Engineer: The target is Activator of Hsp90 ATPase homologue 1/2-like C-terminal domain-containing protein: MSHSANGSIERTAEGGLVRFDRLLAFSIEDVWAAITEPARLSDWWPPFTAEITVDLRVGGKLVFVWPDTDFPTFEFTITGLEVPRLLEHTHASPGAWMRWELESTPEGTRLLATYFIPNQNVEMAIERGDIVGLHHSLDRLEPALSGHPAPWDNDAFDEIRAGYAKVENA

The starting binder is a nanobody, numbered sequentially: EVQLQESGGGLVQAGGSLRLSCAASGSISFEDSMGWYRQAPGKQREVVAVIGAYDRIRYVDSVKGRFTISRDNAKNTVYLQMNSLKPEDTAVYYCNVKNMYDKKKREWGKGTLVTVSS

Folding the sequences together gives this model.
């Protein structure tokens, strides 16, 4: 297996919860910086370099811009913040949100990433592979933390997508 | 790779309406940006309307209030409702899909001609 296991998917009355649980051999301060600082975020989250701004406060914005492209600006509102262990923010879809939880461990940091998708969109997100991009980005987080950011890999993306399709059809 | 097929073009008198459709051969999701562009004779292709990731919509100023973009992801289709058409709207209209993650979803349709007569 050349990449981490798929996110777990739980259906609820309100929608779907996708969770990724990663053990990272890095301090909680390093991981926190990687998920909150613009230059650090750019190393792993977007598929190619974005201009990122972060106003790190409840009510502040997390913004990704690709100025020389037709790709849309992503703008998220921070709704929860407990430095250095909790970041929660909206997603572009109404009612969707993401939560990032860090816990210091003897071996490093446990990262629990949660993506909530409302009922009207959950089948689309799962069936259409919208979470495949997040999975691949999370696989790139550890190389970024080591100081050796990995480029977006279209073959890995396709393999990850295939893994989700098999689970969906089983 | 996704293939796009436009339909709904034709000849219409000024003040009239047309509805363009663009069907995709592959799956379309909320992370995909879809749009309509147009190219009049002797001019460069220009954006008309874009429905971006998670339904973020924008229009060129010249069509605001007259055109409406929408999509039906279950049918892999994007629509452009064109009302109050003017002769300067005459062009070949192209459908486009873009996805920042999946390069196989960066394609253009072949276009459909819209002619608005005075």
């Amino acid at each position: 297996m050349s990449h981490s296991a798929n996110g777990s998917i739980e259906r609820t009355a309100e929608g779907g919860l996708v969770r990724f649980d990663r053990l990272l051999a890095f301090s909680i301060e390093d991981v926190w910086a990687a998920i909150t600082e613009p230059a650090r975020l750019s190393d792993w989250w977007p598929p190619f370099t974005a201009e990122i701004t972060v106003d790190l406060r409840v009510g502040g914005k997390l913004v990704f811009v690709w100025p020389d492209t037709d790709f849309p600006t992503f703008e998220f509102t921070i709704t929860g913040l407990e430095v250095p262990r909790l970041l929660e923010h909206t997603h572009a879809s109404p009612g969707a949100w993401m939560r990032w939880e860090l816990e210091s461990t003897p071996e490093g940091t446990r990262l629990l990433a949660t993506y909530f998708i409302p009922n009207q969109n959950v089948e689309m997100a799962i069936e259409r592979g919208d979470i495949v991009g997040l999975h691949h980005s999370l696989d790139r987080l550890e190389p970024a933390l080591s100081g050796h950011p990995a480029p977006w890999d279209n073959d890995a993306f396709d393999e990850i997508r295939a893994g989700y399709a098999k689970v969906e059809n089983a | 790779e996704v293939q796009l097929q436009e339909s709904g073009g034709g000849l219409v008198q000024a003040g009239g309406s047309l509805r363009l459709s663009c069907a995709a051969s592959g799956s379309i999701s909320f992370e995909d940006s879809m749009g309509w562009y147009r190219q009049a004779p002797g001019k460069q292709r220009e954006v008309v309307a874009v429905i971006g990731a998670y339904d973020r919509i924008r229009y060129v100023d010249s069509v605001k209030g007259r055109f409406t973009i929408s999509r039906d992801n279950a049918k892999n289709t994007v629509y452009l409702q064109m009302n109050s058409l003017k002769p300067e709207d005459t062009a070949v209209y192209y459908c486009n899909v873009k996805n920042m993650y999946d390069k196989k979803k960066r394609e253009w349709g072949k276009g459909t001609l819209v002619t608005v007569s005075s």

Analyst: Nothing here is measured; all structures and effects on binding are a model's predictions.

Engineer: Does a mutant binder with glycine in place of Ser27, aspartate in place of Asn99 and arginine in place of Asp102 gain or lose affinity?

Analyst: It loses predicted affinity, so the starting design remains the current lead. There, Ser27 rests against target Arg128, Asn99 grazes target Phe71, and Asp102 meets target Phe157 near Asp158. Arginine might seem suited to that acidic neighbour, but the mutant has no reliable pose to explain the loss.

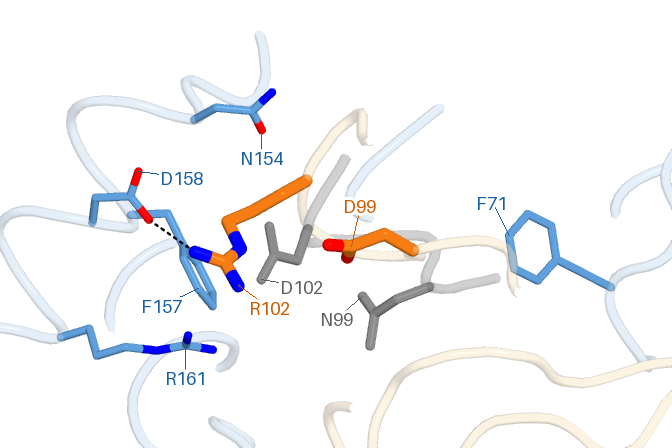
Arginine in place of Asp102 and aspartate in place of Asn99, with old side chains gray, new ones orange, and target residues, including Phe71, Phe157 and Asp158, blue. In every panel, a dashed line is a polar contact in that particular model; the discussion ignores those that don't recur across predictions.

Engineer: Do aspartate in place of Ser27, valine in place of Phe30 and methionine in place of Tyr101 strengthen the hold?

Analyst: No, predicted binding weakens, and the pose is uncertain. In the current lead, Ser27 touches target Arg128, Phe30 meets target Asn121 and Met124, and Tyr101 nestles against target Pro47, Trp152 and Phe157. Removing the aromatic rings may cost packing.

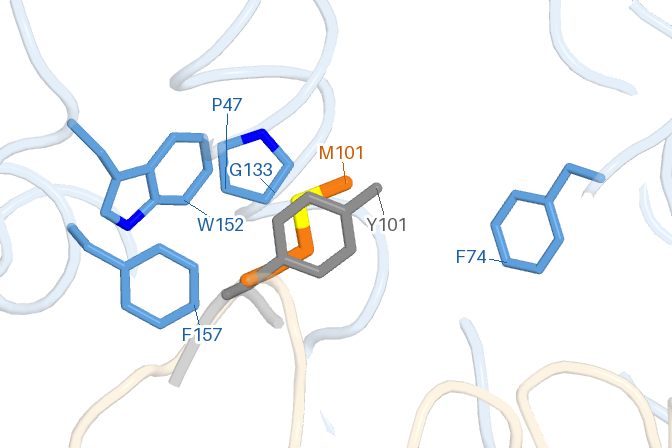
Methionine in place of Tyr101, with target Pro47, Trp152 and Phe157.

Engineer: What would you anticipate from serine in place of Arg56, asparagine in place of Arg58 and phenylalanine in place of Met100?

Analyst: A predicted improvement, making this the current lead. Both CDR2 arginines hardly reach the target. In the shifted pose, Ser56 hydrogen-bonds to the backbone of target Thr73, while Asn58 skims target Phe71 and Pro72. Phe100 occupies methionine's pocket among target Pro47, Phe48, Trp66, Phe71 and Phe74. A ring plausibly suits that aromatic lining, but no single edit can take the credit.

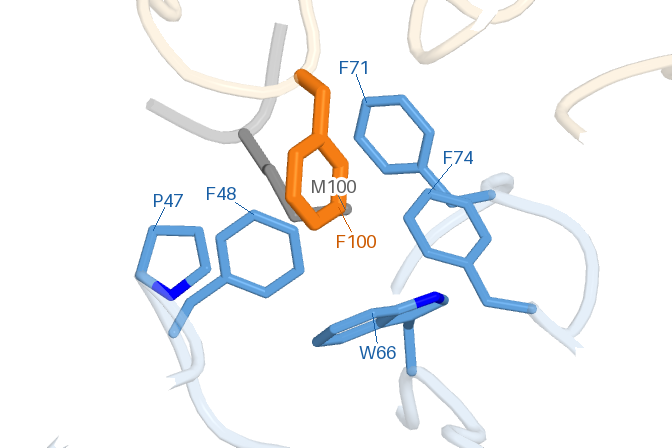
Phenylalanine in place of Met100, with target Pro47, Phe48, Trp66, Phe71 and Phe74.

Engineer: Does leucine in place of Gly52 gain or lose affinity against the current lead?

Analyst: It gains predicted affinity and becomes the current lead. Glycine only brushes target Pro72, whereas leucine lies against Pro72 and Phe74, probably filling a hydrophobic gap beside CDR2. Binder Ala53 gives up its contact with that phenylalanine, and binder Glu31 gains a hydrogen bond to target His91.

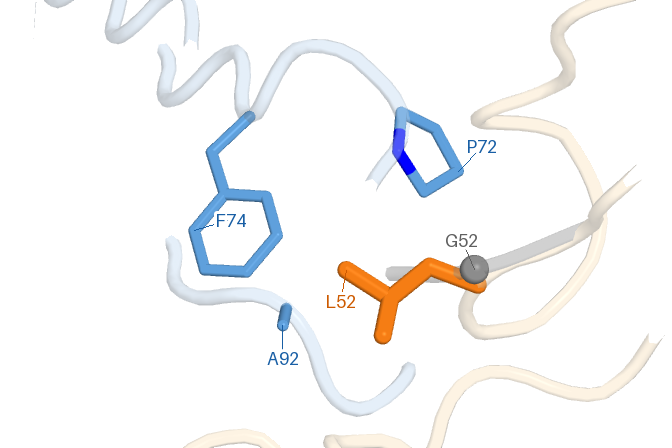
Leucine in place of Gly52, with target Pro72, Phe74 and Ala92.

Engineer: Is binding stronger with methionine in place of Ser27, valine in place of Ile28 and glutamine in place of Ile51?

Analyst: No, modelled binding gets weaker. Met27 extends beyond serine's contact with target Met124 to Glu123, Glu127 and Arg128, while binder positions 28 and 51 stay marginal to the interface. These contacts don't explain the decline; perhaps the isoleucines support the binder's own loops.

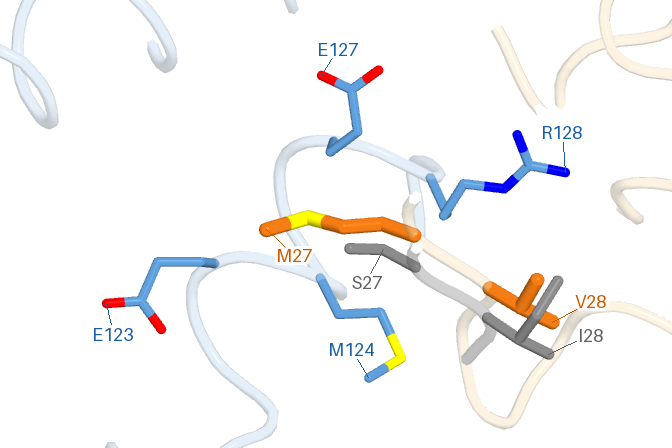
Methionine in place of Ser27 and valine in place of Ile28, with target Glu123, Met124, Glu127 and Arg128.

Engineer: What do you expect from asparagine in place of Asp102?

Analyst: A decline in computed binding. This CDR3 aspartate sits near the like charge of target Asp158 but forms a salt bridge with target Arg161. Neutral asparagine gives up both and touches target Asn154. The pose also moves, rearranging CDR1 contacts, so the lost bridge may not be the cause.

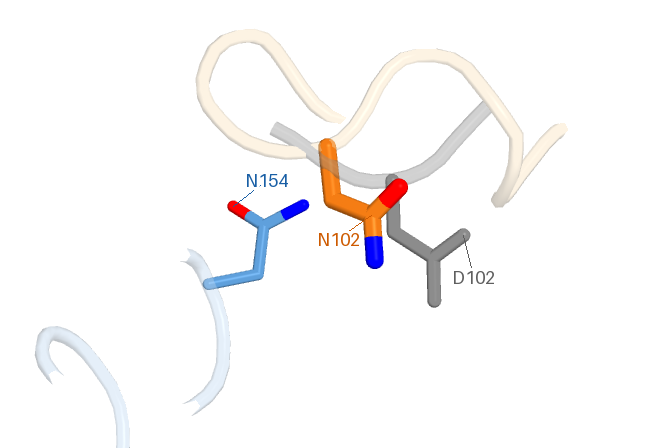
Asparagine in place of Asp102, with target Asn154 and the old binder laid onto the new pose.

Engineer: Does threonine in place of Ile57 raise or lower affinity?

Analyst: Neither; predicted affinity is about the same, and the current lead stays. Both side chains merely graze target Pro72, which may be why a smaller, more polar residue is tolerated.

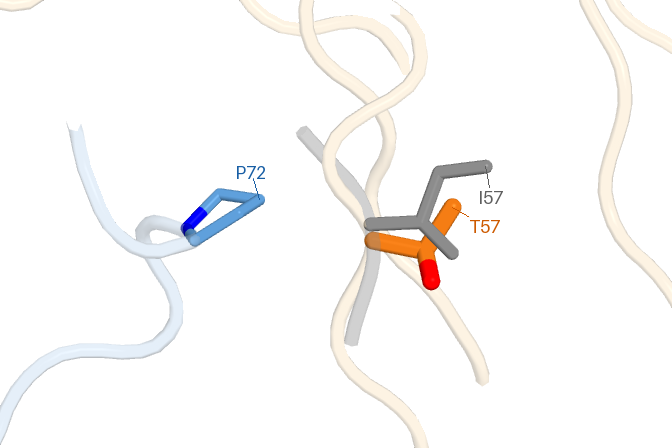
Threonine in place of Ile57, with target Pro72.

Engineer: Does lysine in place of Ser33 tighten the hold?

Analyst: No, binding is predicted to weaken. Lysine keeps serine's contact with target Phe71, reaches Pro72 and forms a salt bridge with Asp70, but binder Val50 loses touch with that proline. The long side chain may crowd this patch, and binder Lys98 already offers target Asp70 a positive partner.

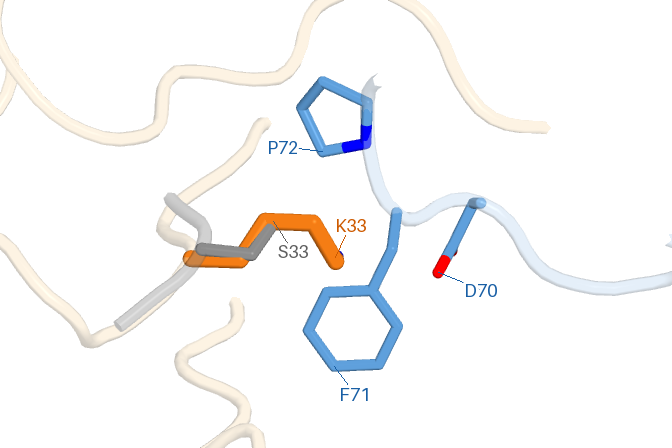
Lysine in place of Ser33, with target Asp70, Phe71 and Pro72.

Engineer: What outcome would you anticipate for threonine in place of Ile28?

Analyst: A large predicted decline. Isoleucine scarcely touches target Met124 and Arg128, and threonine makes no stable contact. Yet the pose shifts, and binder Ser27, Ser29 and Phe30 lose their packing against target Met124, Arg128 and Ser93, respectively. I infer that isoleucine's hydrophobic bulk holds CDR1 in shape.

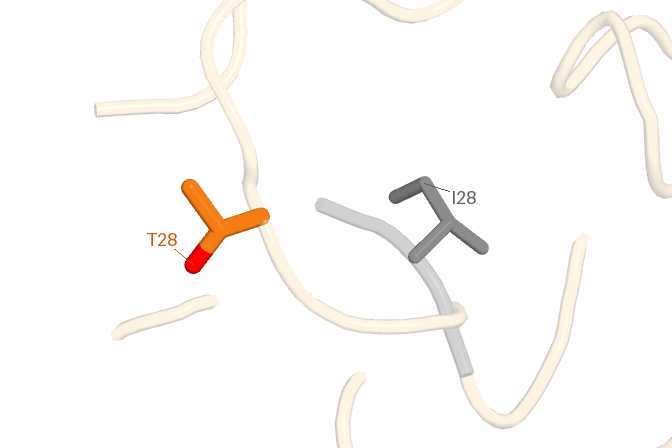
Threonine in place of Ile28, with the old binder laid onto the new pose.

Engineer: Is affinity gained or lost with asparagine in place of both Tyr54 and Asp102?

Analyst: Predicted affinity rises, and both edits enter the current lead. Asn54 keeps tyrosine's contact with target Pro94 and adds packing and a hydrogen bond to the backbone of target Ala92. Asn102 trades the bridge to target Arg161 for contact with Phe157. Since Asn102 alone fares worse in the same background, Asn54 probably drives the gain, though it may depend on the pairing.

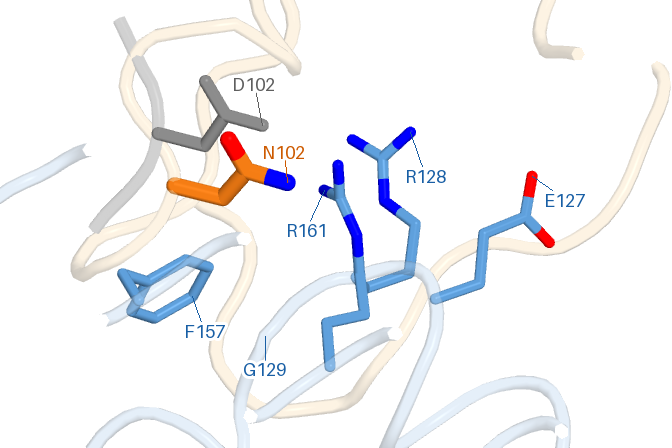
Asparagine in place of Asp102, with target Arg128, Phe157 and Arg161.

Engineer: Do glutamate in place of Ser56, glutamate in place of Tyr101 and glycine in place of Lys103 strengthen binding?

Analyst: No, predicted binding is far weaker, with no dependable pose. Ser56 and Lys103 are peripheral in the current lead, but Tyr101 lies against target Pro47, Asp130, Trp152 and Phe157. Glutamate would put a negative charge beside both nonpolar rings and an acid, making it my main suspect.

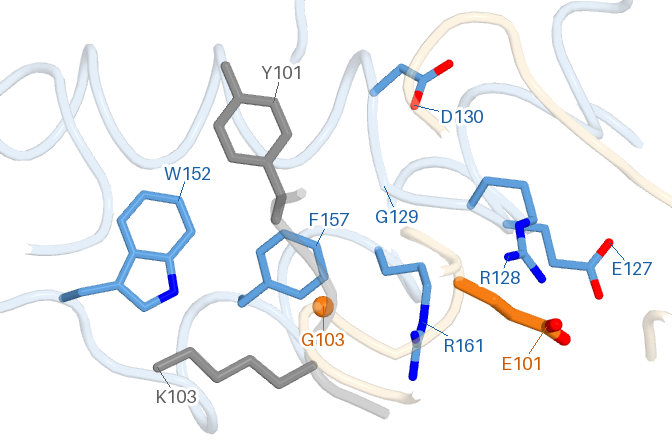
Glutamate in place of Tyr101 and glycine in place of Lys103, laid onto the earlier pose, with target Asp130, Trp152 and Phe157.

Engineer: What would you expect from isoleucine in place of Glu31, serine in place of Asn54 and glutamate in place of Asn99?

Analyst: A steep predicted decline, and the binder cannot be placed with confidence. In the current lead, Glu31 hydrogen-bonds to target His91 and Tyr115, Asn54 to target Ala92, and Asn99 to target Asp130 and the Arg128 backbone. Disrupting these polar links is a plausible cause.

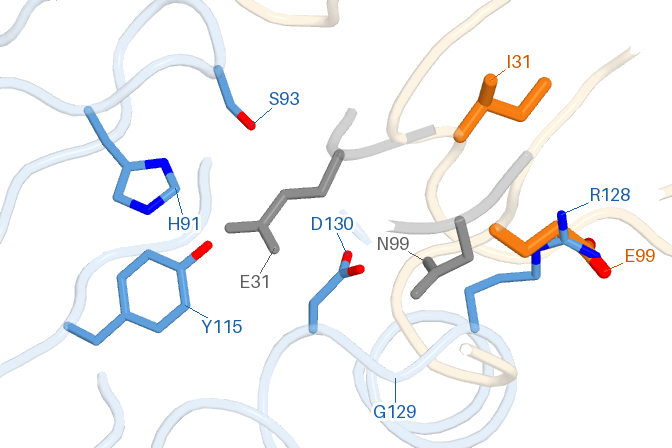
Isoleucine in place of Glu31 and glutamate in place of Asn99, laid onto the earlier pose, with target His91, Tyr115, Arg128 and Asp130.

Engineer: Does the mutant with lysine in place of Glu31 and glutamate in place of Asn99 gain or lose affinity?

Analyst: It loses a great deal of predicted affinity, and its pose is unresolved. Lysine could relieve Glu31's repulsion from target Asp130, but cannot accept hydrogen bonds as glutamate does. Meanwhile, Glu99 would bring a new negative charge to that same aspartate. Either could contribute.

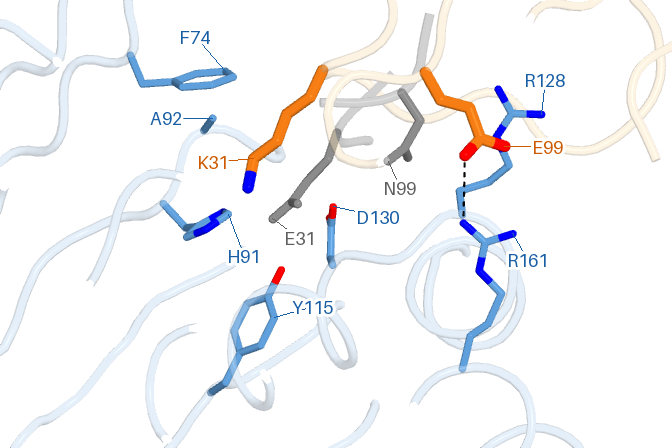
Lysine in place of Glu31 and glutamate in place of Asn99, with target His91, Tyr115, Arg128 and Asp130.

Engineer: Is the hold stronger with phenylalanine in place of both Glu31 and Ala53, plus aspartate in place of Asn54?

Analyst: No, modelled binding is much weaker. Phe31 still touches target His91 but lacks glutamate's hydrogen bonds. Binder positions 53 and 54 move from target Pro94 to Pro72, and the bond to target Ala92 disappears, as does that between binder Tyr37 and target Asp70. The added bulk may force this shift in pose.

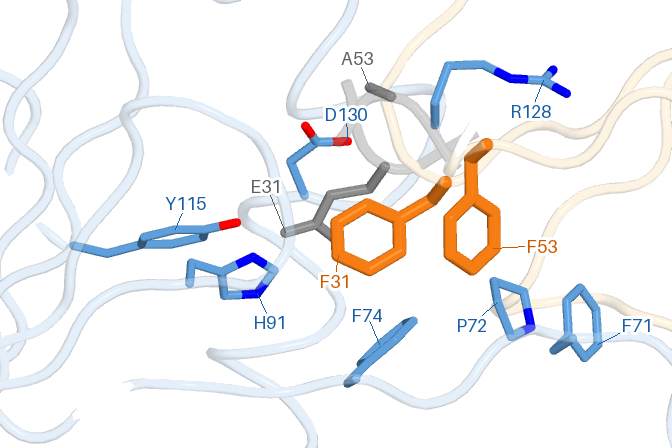
Phenylalanine in place of Glu31 and Ala53, with target Pro72, Phe74, His91 and Asp130.

Engineer: What do you anticipate from leucine in place of Asn99 and tryptophan in place of Phe100?

Analyst: A large drop in computed binding, without a trustworthy pose. Leucine's side chain cannot reproduce asparagine's hydrogen bonds to target Arg128 and Asp130, and tryptophan may be too big for phenylalanine's pocket around target Trp66. Their effects can't be separated.

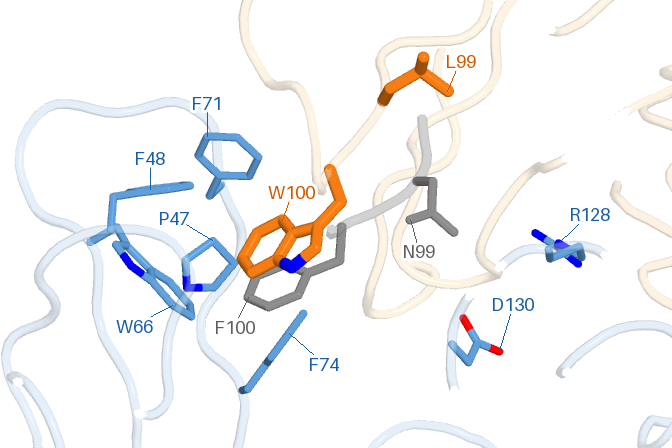
Tryptophan in place of Phe100 and leucine in place of Asn99, with target Phe48, Trp66, Arg128 and Asp130.

Engineer: Do phenylalanine in place of Leu52 and leucine in place of Phe100 raise or lower affinity?

Analyst: They lower predicted affinity sharply, leaving the pose in doubt. Both original residues touch target Phe71 and Phe74. The swap preserves overall hydrophobicity, so the shape at each position probably matters.

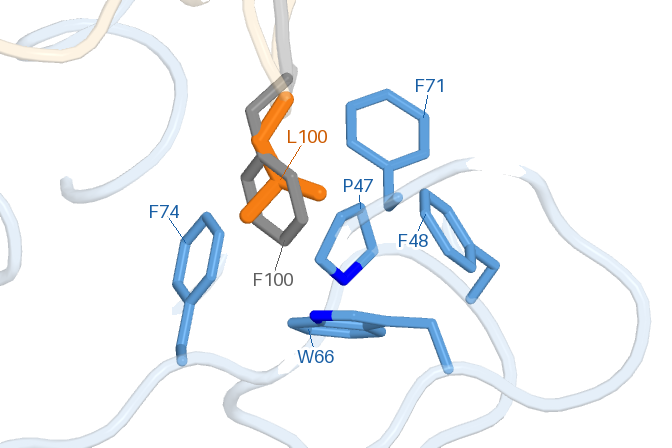
Leucine in place of Phe100, with target Pro47, Phe48, Trp66, Phe71 and Phe74.

Engineer: Which design comes out best overall?

Analyst: The current lead, carrying Leu52, Asn54, Ser56, Asn58, Phe100 and Asn102. It is predicted to bind far better than the start, with a confidently modelled interface.

Its sequence is: EVQLQESGGGLVQAGGSLRLSCAASGSISFEDSMGWYRQAPGKQREVVAVILANDSINYVDSVKGRFTISRDNAKNTVYLQMNSLKPEDTAVYYCNVKNFYNKKKREWGKGTLVTVSS

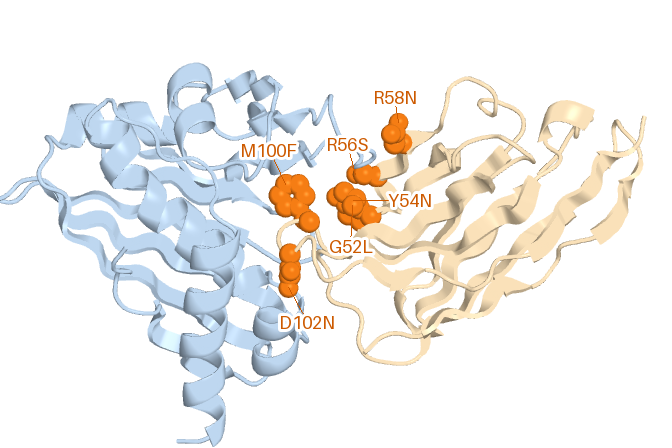
The whole final complex, with the target pale blue, the binder pale orange and side chains that differ from the start as orange spheres.

Engineer: What does this target want from a binder?

Analyst: The predictions favor closely fitted hydrophobic side chains: phenylalanine at binder position 100 in the target's aromatic pocket, leucine at 52 against target Pro72 and Phe74, and tyrosine at 101 against target Trp152 and Phe157.

Around these, they favor hydrogen-bonding partners: binder Glu31 for target His91 and Tyr115, binder Asn54 for the backbone of target Ala92, and binder Asn99 for target Arg128 and Asp130. Binder Tyr37 and Lys98 engage target Asp70, while binder Ile28 appears to support CDR1. Much of this rests on combined edits, so individual requirements remain inferences.

The predictions argue against lysine at binder position 33, a small polar residue at 28, acids at 99 or 101, trading hydrogen bonds for hydrophobic bulk, and swapping the residues at 52 and 100. They favor preserving the fit of the loops over simply adding contacts.